A Minibinder for an SRPBCC Family Protein from Streptomyces

The target is an SRPBCC family protein from Streptomyces, and the binder is a helical minibinder of 81 residues.

Target sequence: MRRPGRGSGASPRHPDRTTPPLGPAPSGSPHHRPENELMTTFSKKQQYTASASTVWGLIGDFYSVESWMPGIAGTVADTGRRTRTLTLHDGGRLVERLLDEGKRFHHYRFDDPGPLPVRDFTARITVVEEGPDRSAIEWTGSFEPVPGVLGDEAAAGVGGFYQVCLDRITALLGT

Starting binder, the first baseline: DREEKLLEIMAILAFMYALLIYLARFLRRTIRRIREARERGGPEELVRIIERAIRFLREMEERFRRSLEVLEEFLEELEEQ

In silico complex, binder last:
């Protein structure tokens, strides 16, 4: 047997709002949402026994990365759109867009993060002079992990590839 | 050369690791979506969720298979010196 339904009375009509409300000063606790908990950052630094000019010579062309980015099956540059598309050996793609550049830095974003579990990813890679035959690469950035992935997990996913790139540069410098 | 090939292998493994993180997230999300759809009682929605999951898993299988083929090629090159 169904319970008898109880029809609720009609909802009151809400008034038209044609005048800005003169409400009281905001009250109640603000619901704090720390923005920092949504963004994850990473920072990597690797030193080289080579001048900053030498290291920048390896990585300074945003559109030519196959010499120093291992694990990439191919690249397609679109300089008019300021993008590079990296094709991975599994057929996946990573699309990166140049946002800004200077003497020894690139600032870029992911337009398509491919297999990397991140959103709103931006990064800066900078070559820093530390002496006439000494330099470092500083590689920093920020992102939101895709929902359901912890920030440190997502950072490890990007960081693994970036670390191999930094190690490839050491190998290219001849040791 | 040997070090060059090792770095290629490590990069492929790093991308496979990233893909595994994404796969784990997909599976957890799919299980949650199935649970929620069961509560609504719609069998057509359940079938769609499972069909999408199977397609995604087939794609992941193919990507891993391609990566394994390349890793095997690089291993053969290392064995040849």
């Amino acid at each position: 047997m169904r319970r008898p339904g109880r029809g609720s009375g009609a909802s009151p009509r809400h008034p038209d709002r044609t005048t800005p409300p003169l409400g009281p000063a905001p009250s109640g606790s603000p619901h704090h949402r720390p923005e920092n908990e949504l963004m994850t950052t990473f920072s990597k630094k690797q030193q080289y026994t080579a001048s900053a000019s030498t290291v920048w010579g390896l990585i300074g062309d945003f559109y030519s990365v196959e010499s120093w980015m291992p694990g990439i099956a191919g690249t397609v540059a679109d300089t008019g759109r300021r993008t590079r598309t990296l094709t991975l050996h599994d057929g996946g793609r990573l699309v990166e867009r140049l946002l800004d550049e200077g003497k020894r830095f690139h600032h870029y974003r992911f337009d398509d993060p491919g297999p990397l579990p991140v959103r709103d990813f931006t990064a800066r890679i900078t070559v820093v002079e530390e002496g006439p035959d000494r330099s470092a690469i500083e590689w920093t950035g920020s992102f939101e992990p895709v929902p359901g992935v912890l920030g440190d997990e997502a950072a490890a996913g990007v960081g693994g590839f970036y670390q191999v790139c930094l190690d490839r540069i050491t190998a290219l410098l001849g040791t | 050369d040997r070090e060059e090939k090792l770095l290629e292998i490590m990069a492929i493994l790093a991308f496979m690791y990233a893909l595994l993180i994404y796969l784990a997230r997909f599976l957890r999300r799919t299980i949650r979506r199935i649970r929620e759809a069961r509560e609504r009682g719609g069998p057509e929605e359940l079938v769609r969720i499972i069909e999408r999951a199977i397609r995604f898993l087939r794609e992941m299988e193919e990507r891993f298979r391609r990566s394994l083929e390349v890793l095997e090629e690089f291993l053969e090159e290392l064995e040849e010196q």

Every structure and every effect described here is computed, the effects resting on how a structure prediction model rates the interface, and nothing has been measured in a laboratory.

1. Q: What is the expected binding outcome of I to L at position 12, F to W at position 15 and A to Q at position 18, all in helix 1, with V to F at position 70 in helix 2?
A: Probably diminished binding, so the baseline stays. Binder I12 packs on target H89, and L12 hardly reaches it. W15 keeps target L88 and F161 and adds L94 and L116, but gives up I72. Q18 keeps G157, hydrogen-bonds to its backbone and adds L116 and V158, while F70 still packs on H89. Binder A14, Y17 and R66 each lose a contact, and these scattered losses may outweigh the gains.

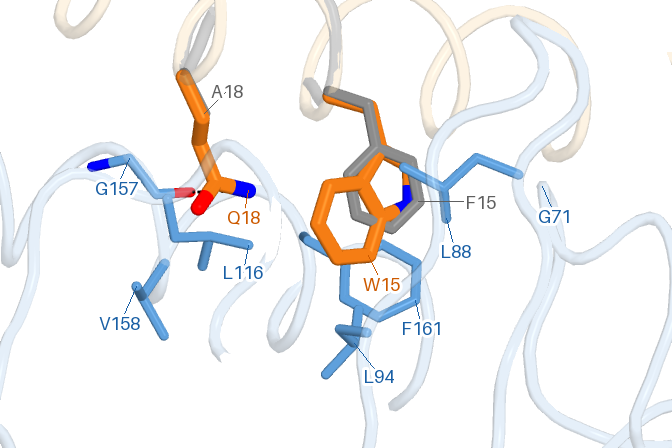
The replacements F to W at position 15 and A to Q at position 18, with the old side chains in gray, the new ones in orange and target residues including L88, L116, G157 and F161 in blue. Each close-up shows one of several predicted models, with close polar atoms joined by dashes; some don't hold up in repeat predictions, and the text doesn't count them.

2. Q: Describe the predicted binding consequence, of A to F at position 11, F to R at position 15 and Y to A at position 17 in helix 1, with V to I at position 70 in helix 2.
A: Decline, and a large one; the baseline stays. In the baseline, binder A11 packs on target P70 and F161, F15 on I72, L88 and F161, Y17 on A156 and G157, and V70 on H89. The variant's modelled placement is too uncertain for its new contacts to be read. One plausible factor is R15, which puts a charge where an aromatic ring met mostly nonpolar side chains.

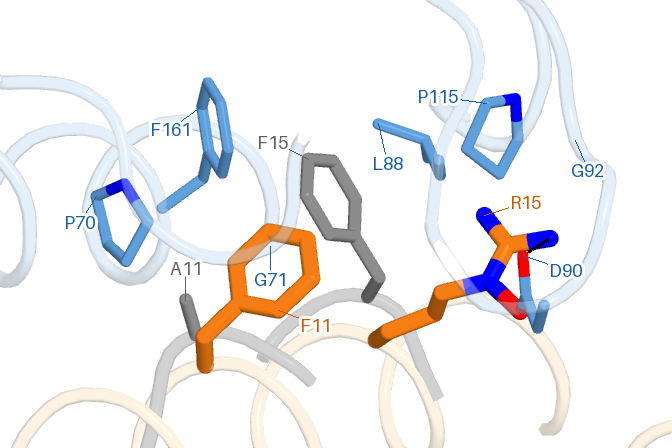
The replacements F to R at position 15 and A to F at position 11, with target residues including P70, L88 and F161.

3. Q: In which direction do A to L at position 18 and L to R at position 19, neighbors in helix 1, push predicted binding?
A: Upward, plainly, and the variant becomes the new baseline. Binder A18 touches only target G157; L18 keeps that contact and adds L116 and P117. R19 still packs on P115 and gains a salt bridge with D90, while binder R63 now hydrogen-bonds to the backbone of D90 and G91. A few contacts of A14, Y17 and R25 disappear. A larger nonpolar side chain and a charge opposite to D90 probably both suit their surroundings, though the pair is not tested separately.

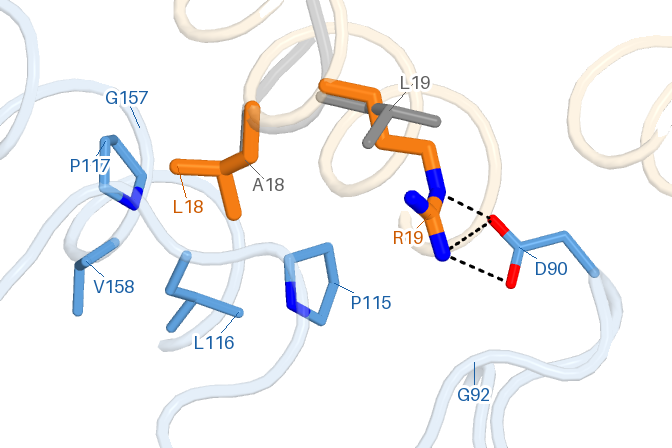
The replacements A to L at position 18 and L to R at position 19, with target residues including D90, P115, L116, P117 and G157.

4. Q: Would E to T at position 8 together with L to V at position 18, both in helix 1, be a gain or a loss for predicted binding to the target?
A: A loss, and the baseline is kept. Binder E8 packs on target P70, hydrogen-bonds to the backbone of G71 and forms a salt bridge with R168; T8 only grazes P70, G71 and H89. V18 holds L116 and G157 and picks up P115, but drops P117. The uncharged T cannot pair with R168, which may contribute, but the shared loss cannot be divided between the two replacements.

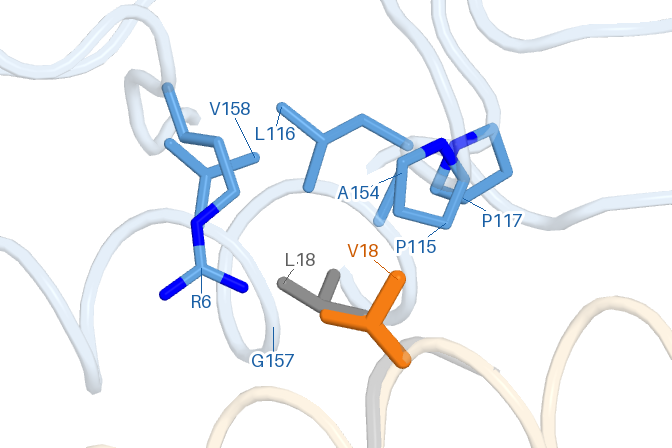
The replacement L to V at position 18, with target residues including P115, L116, P117 and G157.

5. Q: Could you kindly advise me whether E to F at position 8 and F to L at position 15, both in helix 1, weaken or strengthen the predicted grip of this binder on the target?
A: Neither; the grip is essentially unchanged, and the variant is not carried forward. F8 still packs on target P70 but loses the hydrogen bond to G71 and the salt bridge with R168. L15 keeps F161, gives up I72, L88 and L116, and gains G71 and H89. Elsewhere, binder S67 gains a hydrogen bond to H89 while V70 stops packing there. Gains and losses may simply offset each other.

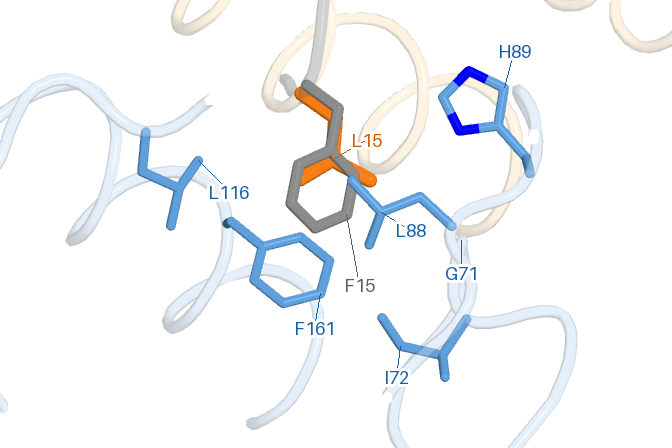
The replacement F to L at position 15, with target residues including G71, I72, L88, H89 and F161.

6. Q: Are R to K at position 28 in helix 1 and R to Y at position 63 in helix 2 likely to be harmful to predicted binding?
A: No, likely neutral, and the baseline remains. Binder R28 hydrogen-bonds to the backbone of target G148, and K28 hardly touches that residue. R63 packs on D90 and G91 and hydrogen-bonds to the backbone of both; Y63 keeps only the packing on D90. Binder F15 and L18 each lose one contact as well. The contacts alone do not explain why these losses cost so little.

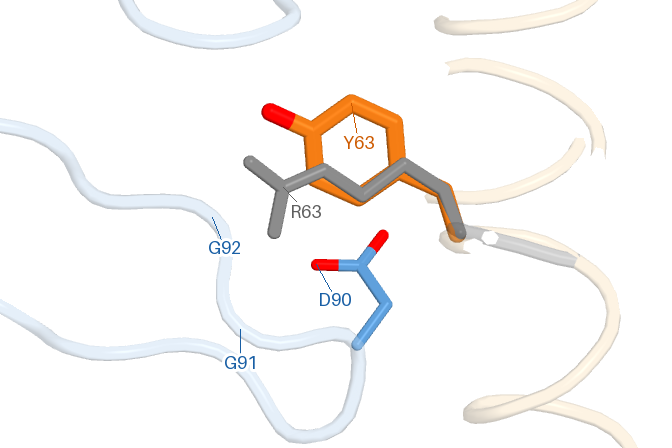
The replacement R to Y at position 63, with target residues D90, G91 and G92.

7. Q: What is the expected binding outcome of E to R at position 3, I to V at position 12 and I to M at position 21 in helix 1, with R to E at position 63 in helix 2?
A: Probably diminished binding, so the baseline stands. R3 does gain ground, packing on target A171 and hydrogen-bonding to the backbone of T175. But V12 nearly loses H89, and M21 exchanges V149 for A154 while keeping P117 and E153. E63 gives up the contacts R63 makes with D90 and G91. Like charges repel, so E63 near D90 is a plausible contributor, though not an isolated one.

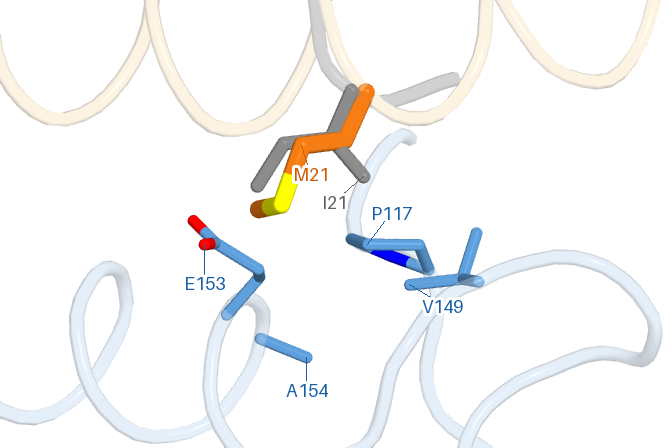
The replacement I to M at position 21, with target residues P117, V149, E153 and A154.

8. Q: Describe the predicted binding consequence, of E to F at position 8, F to T at position 15 and R to S at position 19 in helix 1, with S to Y at position 67 in helix 2.
A: Decline, and a large one; the baseline is retained. F8 packs on target G71 and H89 but loses P70 and the salt bridge with R168. T15 holds only F161, and S19 loses both the salt bridge with D90 and the packing on P115. Y67 gains packing and a hydrogen bond at D90, evidently not enough to compensate. The small, polar T15 probably covers the nonpolar surface poorly, but four replacements share this result.

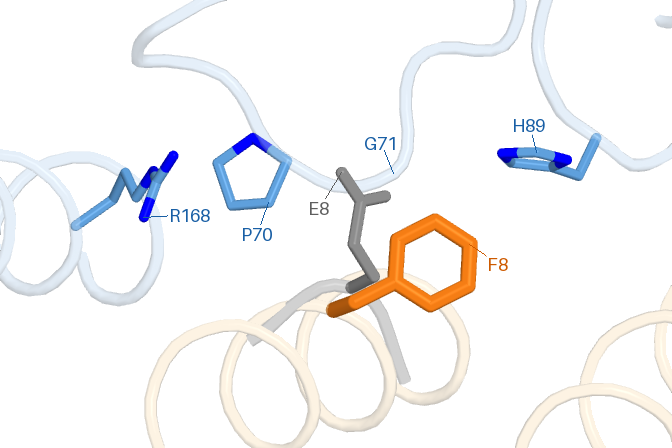
The replacement E to F at position 8, with target residues P70, G71, H89 and R168.

9. Q: In which direction do E to M at position 4 and R to A at position 32, both in helix 1, push predicted binding?
A: Nowhere; it stays put, and so does the baseline. Binder E4 packs on target R168 and forms a salt bridge with it. M4 loses the charge pairing but still packs on R168 and adds A171 and L172. Position 32 has no steady target contact before or after. The added nonpolar contact may make up for the lost salt bridge.

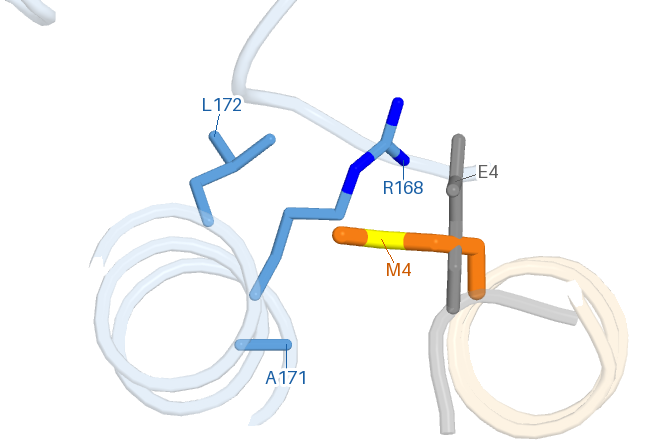
The replacement E to M at position 4, with target residues R168, A171 and L172.

10. Q: Would A to L at position 11, L to K at position 18 and I to F at position 21 in helix 1, with F to Y at position 74 in helix 2, be a gain or a loss for predicted binding to the target?
A: A loss, and a large one, so the baseline is unchanged. There, binder A11 packs on target P70 and F161, L18 on L116, P117 and G157, and I21 on P117, V149 and E153, while F74 only grazes H89. No trustworthy placement is modelled for the variant, so its own contacts stay unknown. A charged K18 probably sits badly against nonpolar L116 and P117, though it is one suspect among four.

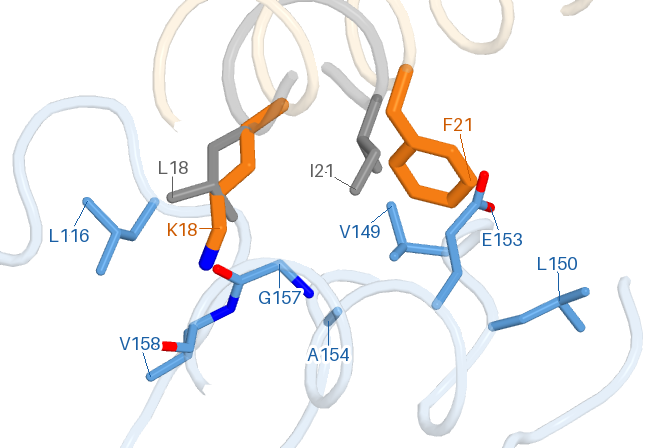
The replacements L to K at position 18 and I to F at position 21, with the variant laid onto the earlier design's pose and target residues including L116, V149, E153 and G157.

11. Q: Could you kindly advise me whether E to R at position 3 and R to E at position 25, both in helix 1, weaken or strengthen the predicted grip of this binder on the target?
A: Neither; the grip is essentially unchanged, and the baseline stays. R3 again packs on target A171 and hydrogen-bonds to the backbone of T175. E25 keeps V149 and gains G148, but loses V146 and the hydrogen bond to the backbone of P147. Binder E4 also stops packing on R168. New contacts at one end of the helix may balance those lost elsewhere.

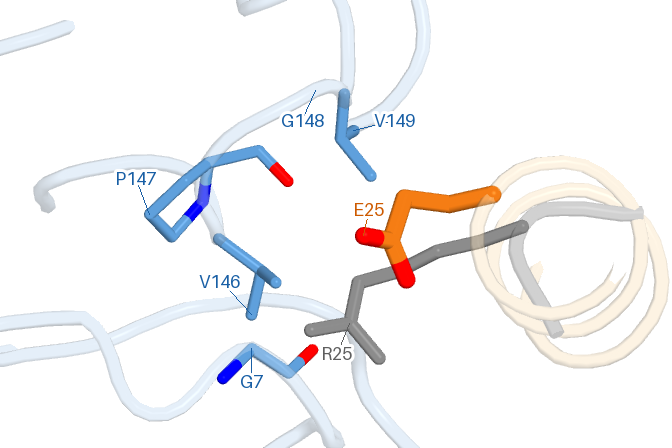
The replacement R to E at position 25, with target residues including V146, P147, G148 and V149.

12. Q: Are M to R at position 10, I to L at position 21 and Y to H at position 22 in helix 1, with R to Y at position 66 in helix 2, likely to be harmful to predicted binding?
A: Yes, likely harmful, and the baseline is kept. Yet R10 still packs on target V164 and gains a salt bridge with D167, L21 repeats all the contacts of I21, and Y66 adds H89 to D90. H22 hydrogen-bonds to the backbone of P115 and packs on P117, but loses L116 and V146. Binder R63 also loses its hydrogen bond to G91. On balance, the contacts do not clearly account for the decline.

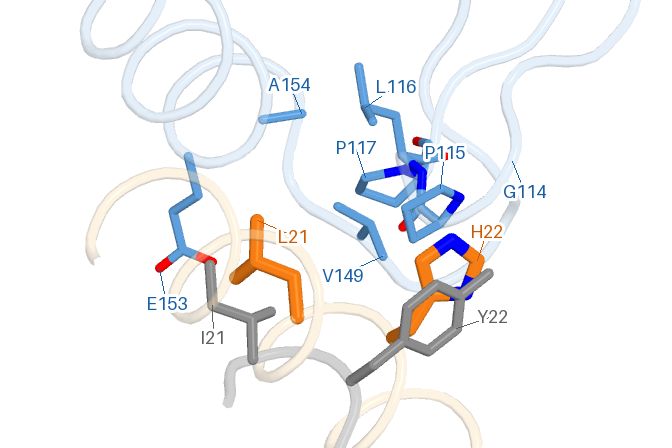
The replacements Y to H at position 22 and I to L at position 21, with target residues including P115, L116, P117, V149 and E153.

13. Q: What is the expected binding outcome of E to W at position 3, L to F at position 7, A to K at position 14 and F to L at position 15, all in helix 1?
A: Probably diminished binding, and the baseline holds. W3 finds no steady target contact. F7 keeps target D167 and R168 and adds A171, but loses P70 and V164. K14 adds G160 and V164 to F161, while L15 is left with F161 alone. A charged K14 against nonpolar F161 and V164 may be unfavorable, although the result belongs to all four replacements.

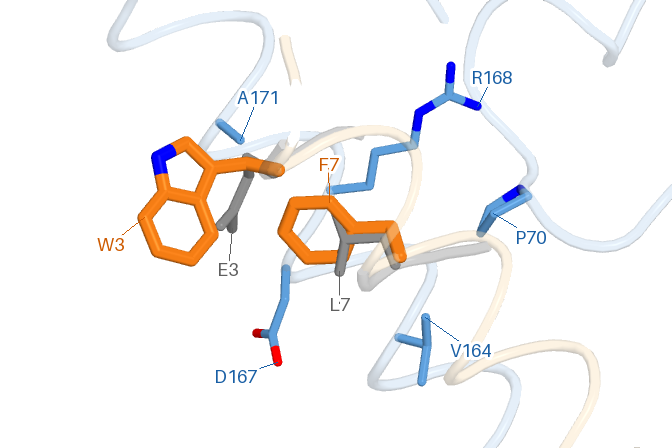
The replacements L to F at position 7 and E to W at position 3, with target residues including P70, V164, D167, R168 and A171.

14. Q: Describe the predicted binding consequence, of E to H at position 4 and E to Y at position 8, both in helix 1.
A: None, so the baseline carries on. H4 still packs on target R168 and exchanges the salt bridge for a hydrogen bond. Y8 packs on P70 and G71 but loses its own salt bridge with R168. Binder F15 and S67 gain contacts with H89, while V70 loses its packing there. The aromatic packing of Y8 may help offset the missing charge pairs.

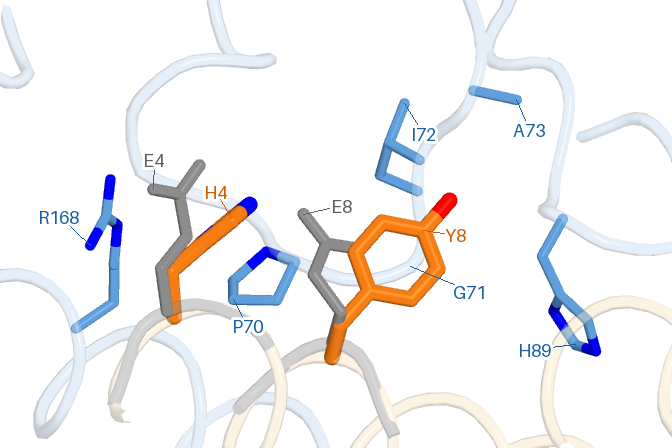
The replacements E to Y at position 8 and E to H at position 4, with target residues including P70, G71, H89 and R168.

15. Q: In which direction do E to W at position 8, I to V at position 12 and L to E at position 18 in helix 1, with V to L at position 70 in helix 2, push predicted binding?
A: Downward, and the baseline stays. W8 packs on target P70, G71 and I72 without the salt bridge to R168. V12 and L70 both keep H89. E18 retains L116, P117 and G157 and adds a hydrogen bond to the backbone of V158. Contact counts hide the likely problem: E18 brings a charge to a largely nonpolar patch, though W8 could also contribute.

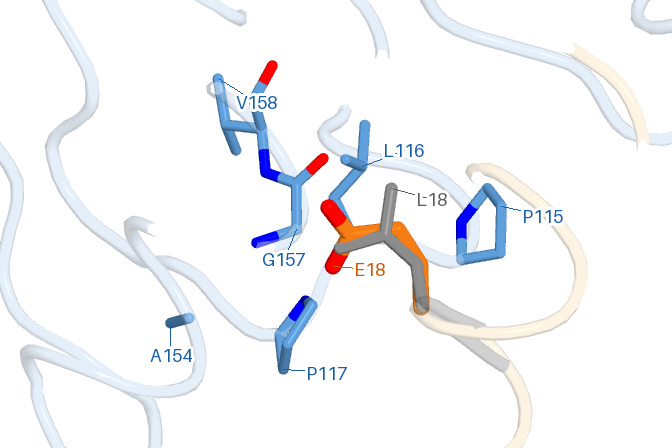
The replacement L to E at position 18, with target residues including P115, L116, P117, G157 and V158.

16. Q: Would F to L at position 15, Y to R at position 22 and R to G at position 25 in helix 1, with L to I at position 71 in helix 2, be a gain or a loss for predicted binding to the target?
A: A gain, a plain one, and the variant becomes the new baseline. L15 packs on target G71 and F161. R22 hydrogen-bonds to the backbone of L116 and keeps P117, though it loses P115 and V146. G25 barely meets the target, but binder R29 now packs on P147 and G148; the small G may leave room for it. Position 71 has no steady target contact either way. The four replacements share the credit.

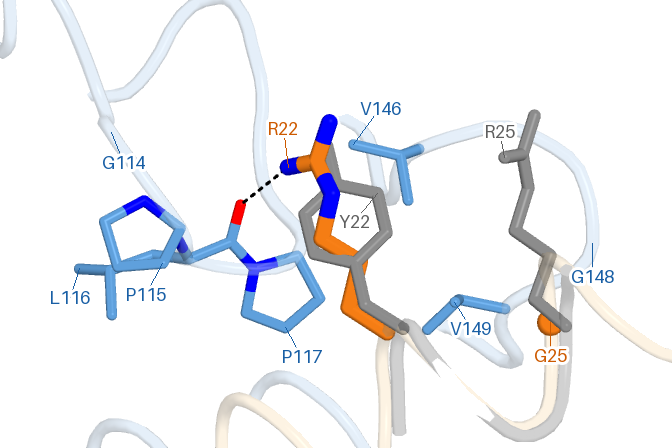
The replacements Y to R at position 22 and R to G at position 25, with target residues including P115, L116, P117, V146, G148 and V149.

17. Q: Could you kindly advise me whether R to Y at position 19, I to K at position 21, G to M at position 25 and R to L at position 29, all in helix 1, weaken or strengthen the predicted grip of this binder on the target?
A: They weaken it, by a large margin, and the baseline is kept. Y19 packs on target D90 and P115 and swaps the salt bridge with D90 for a hydrogen bond. K21 gains a salt bridge with E153 but loses P117. M25 packs on G148 and V149, while L29 loses all steady contact. K21's charge beside nonpolar V149 may be costly, but no single replacement can be blamed.

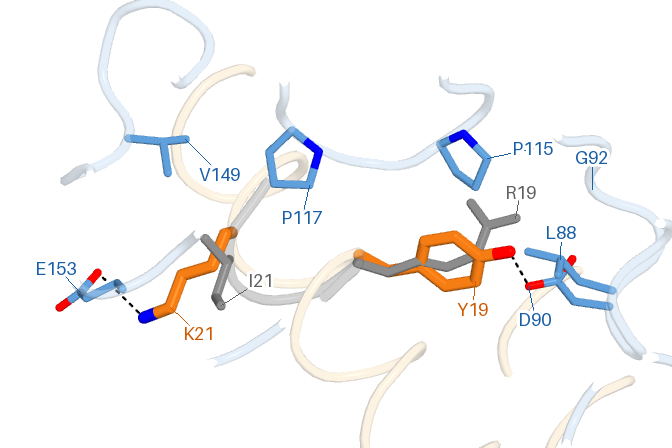
The replacements R to Y at position 19 and I to K at position 21, with target residues including D90, P115, P117, V149 and E153.

The overall best design is the baseline set at step 16. It differs from the start by L15, L18, R19, R22, G25 and I71, and its predicted binding is better than the start's.

Final binder: DREEKLLEIMAILALMYLRLIRLAGFLRRTIRRIREARERGGPEELVRIIERAIRFLREMEERFRRSLEVIEEFLEELEEQ

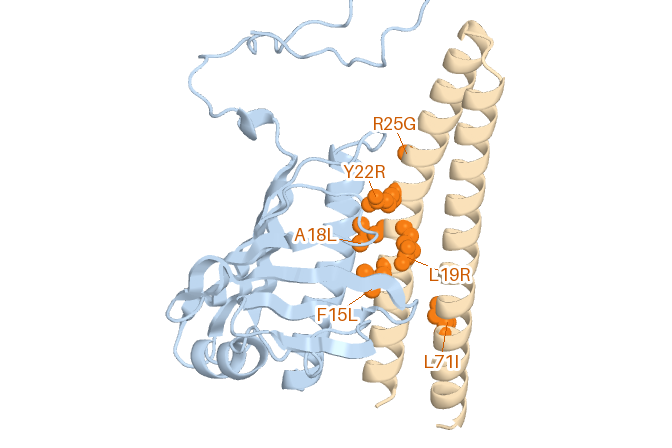
The whole final complex, with the target in pale blue, the binder in pale orange and the side chains that differ from the start as orange spheres.

Q: What does this target want from a binder?
A: The predictions favor a nonpolar stripe along helix 1, flanked by charged and polar contacts. Binder positions 11, 15, 18 and 21 carry the stripe, facing target P70, F161, L116, P117, G157 and V149. Small A suits position 11, since both sets with a larger residue there fare far worse. L or F serves at 15, whereas R and T appear only in large declines. L is the best supported choice at 18; V, K and E all come with losses. I remains preferable at 21, where M, F, L and K each belong to a declining set.

Around the stripe, R19 suits the negative charge of D90, and R22 can reach the backbone of L116. R63 also contacts D90; Y is tolerated there in one neutral pair, while E appears in a decline. Near R168, E4 and E8 offer matching charges, but they are not strictly required: M or H at 4, and F or Y at 8, occur in neutral pairs. At 25, G works alongside R29, which covers P147 and G148.

What to avoid, then, is charge within the nonpolar stripe, bulk at position 11 and negative charge near D90. Most of these replacements were tried in groups, so each lesson is a predicted tendency, not an isolated effect.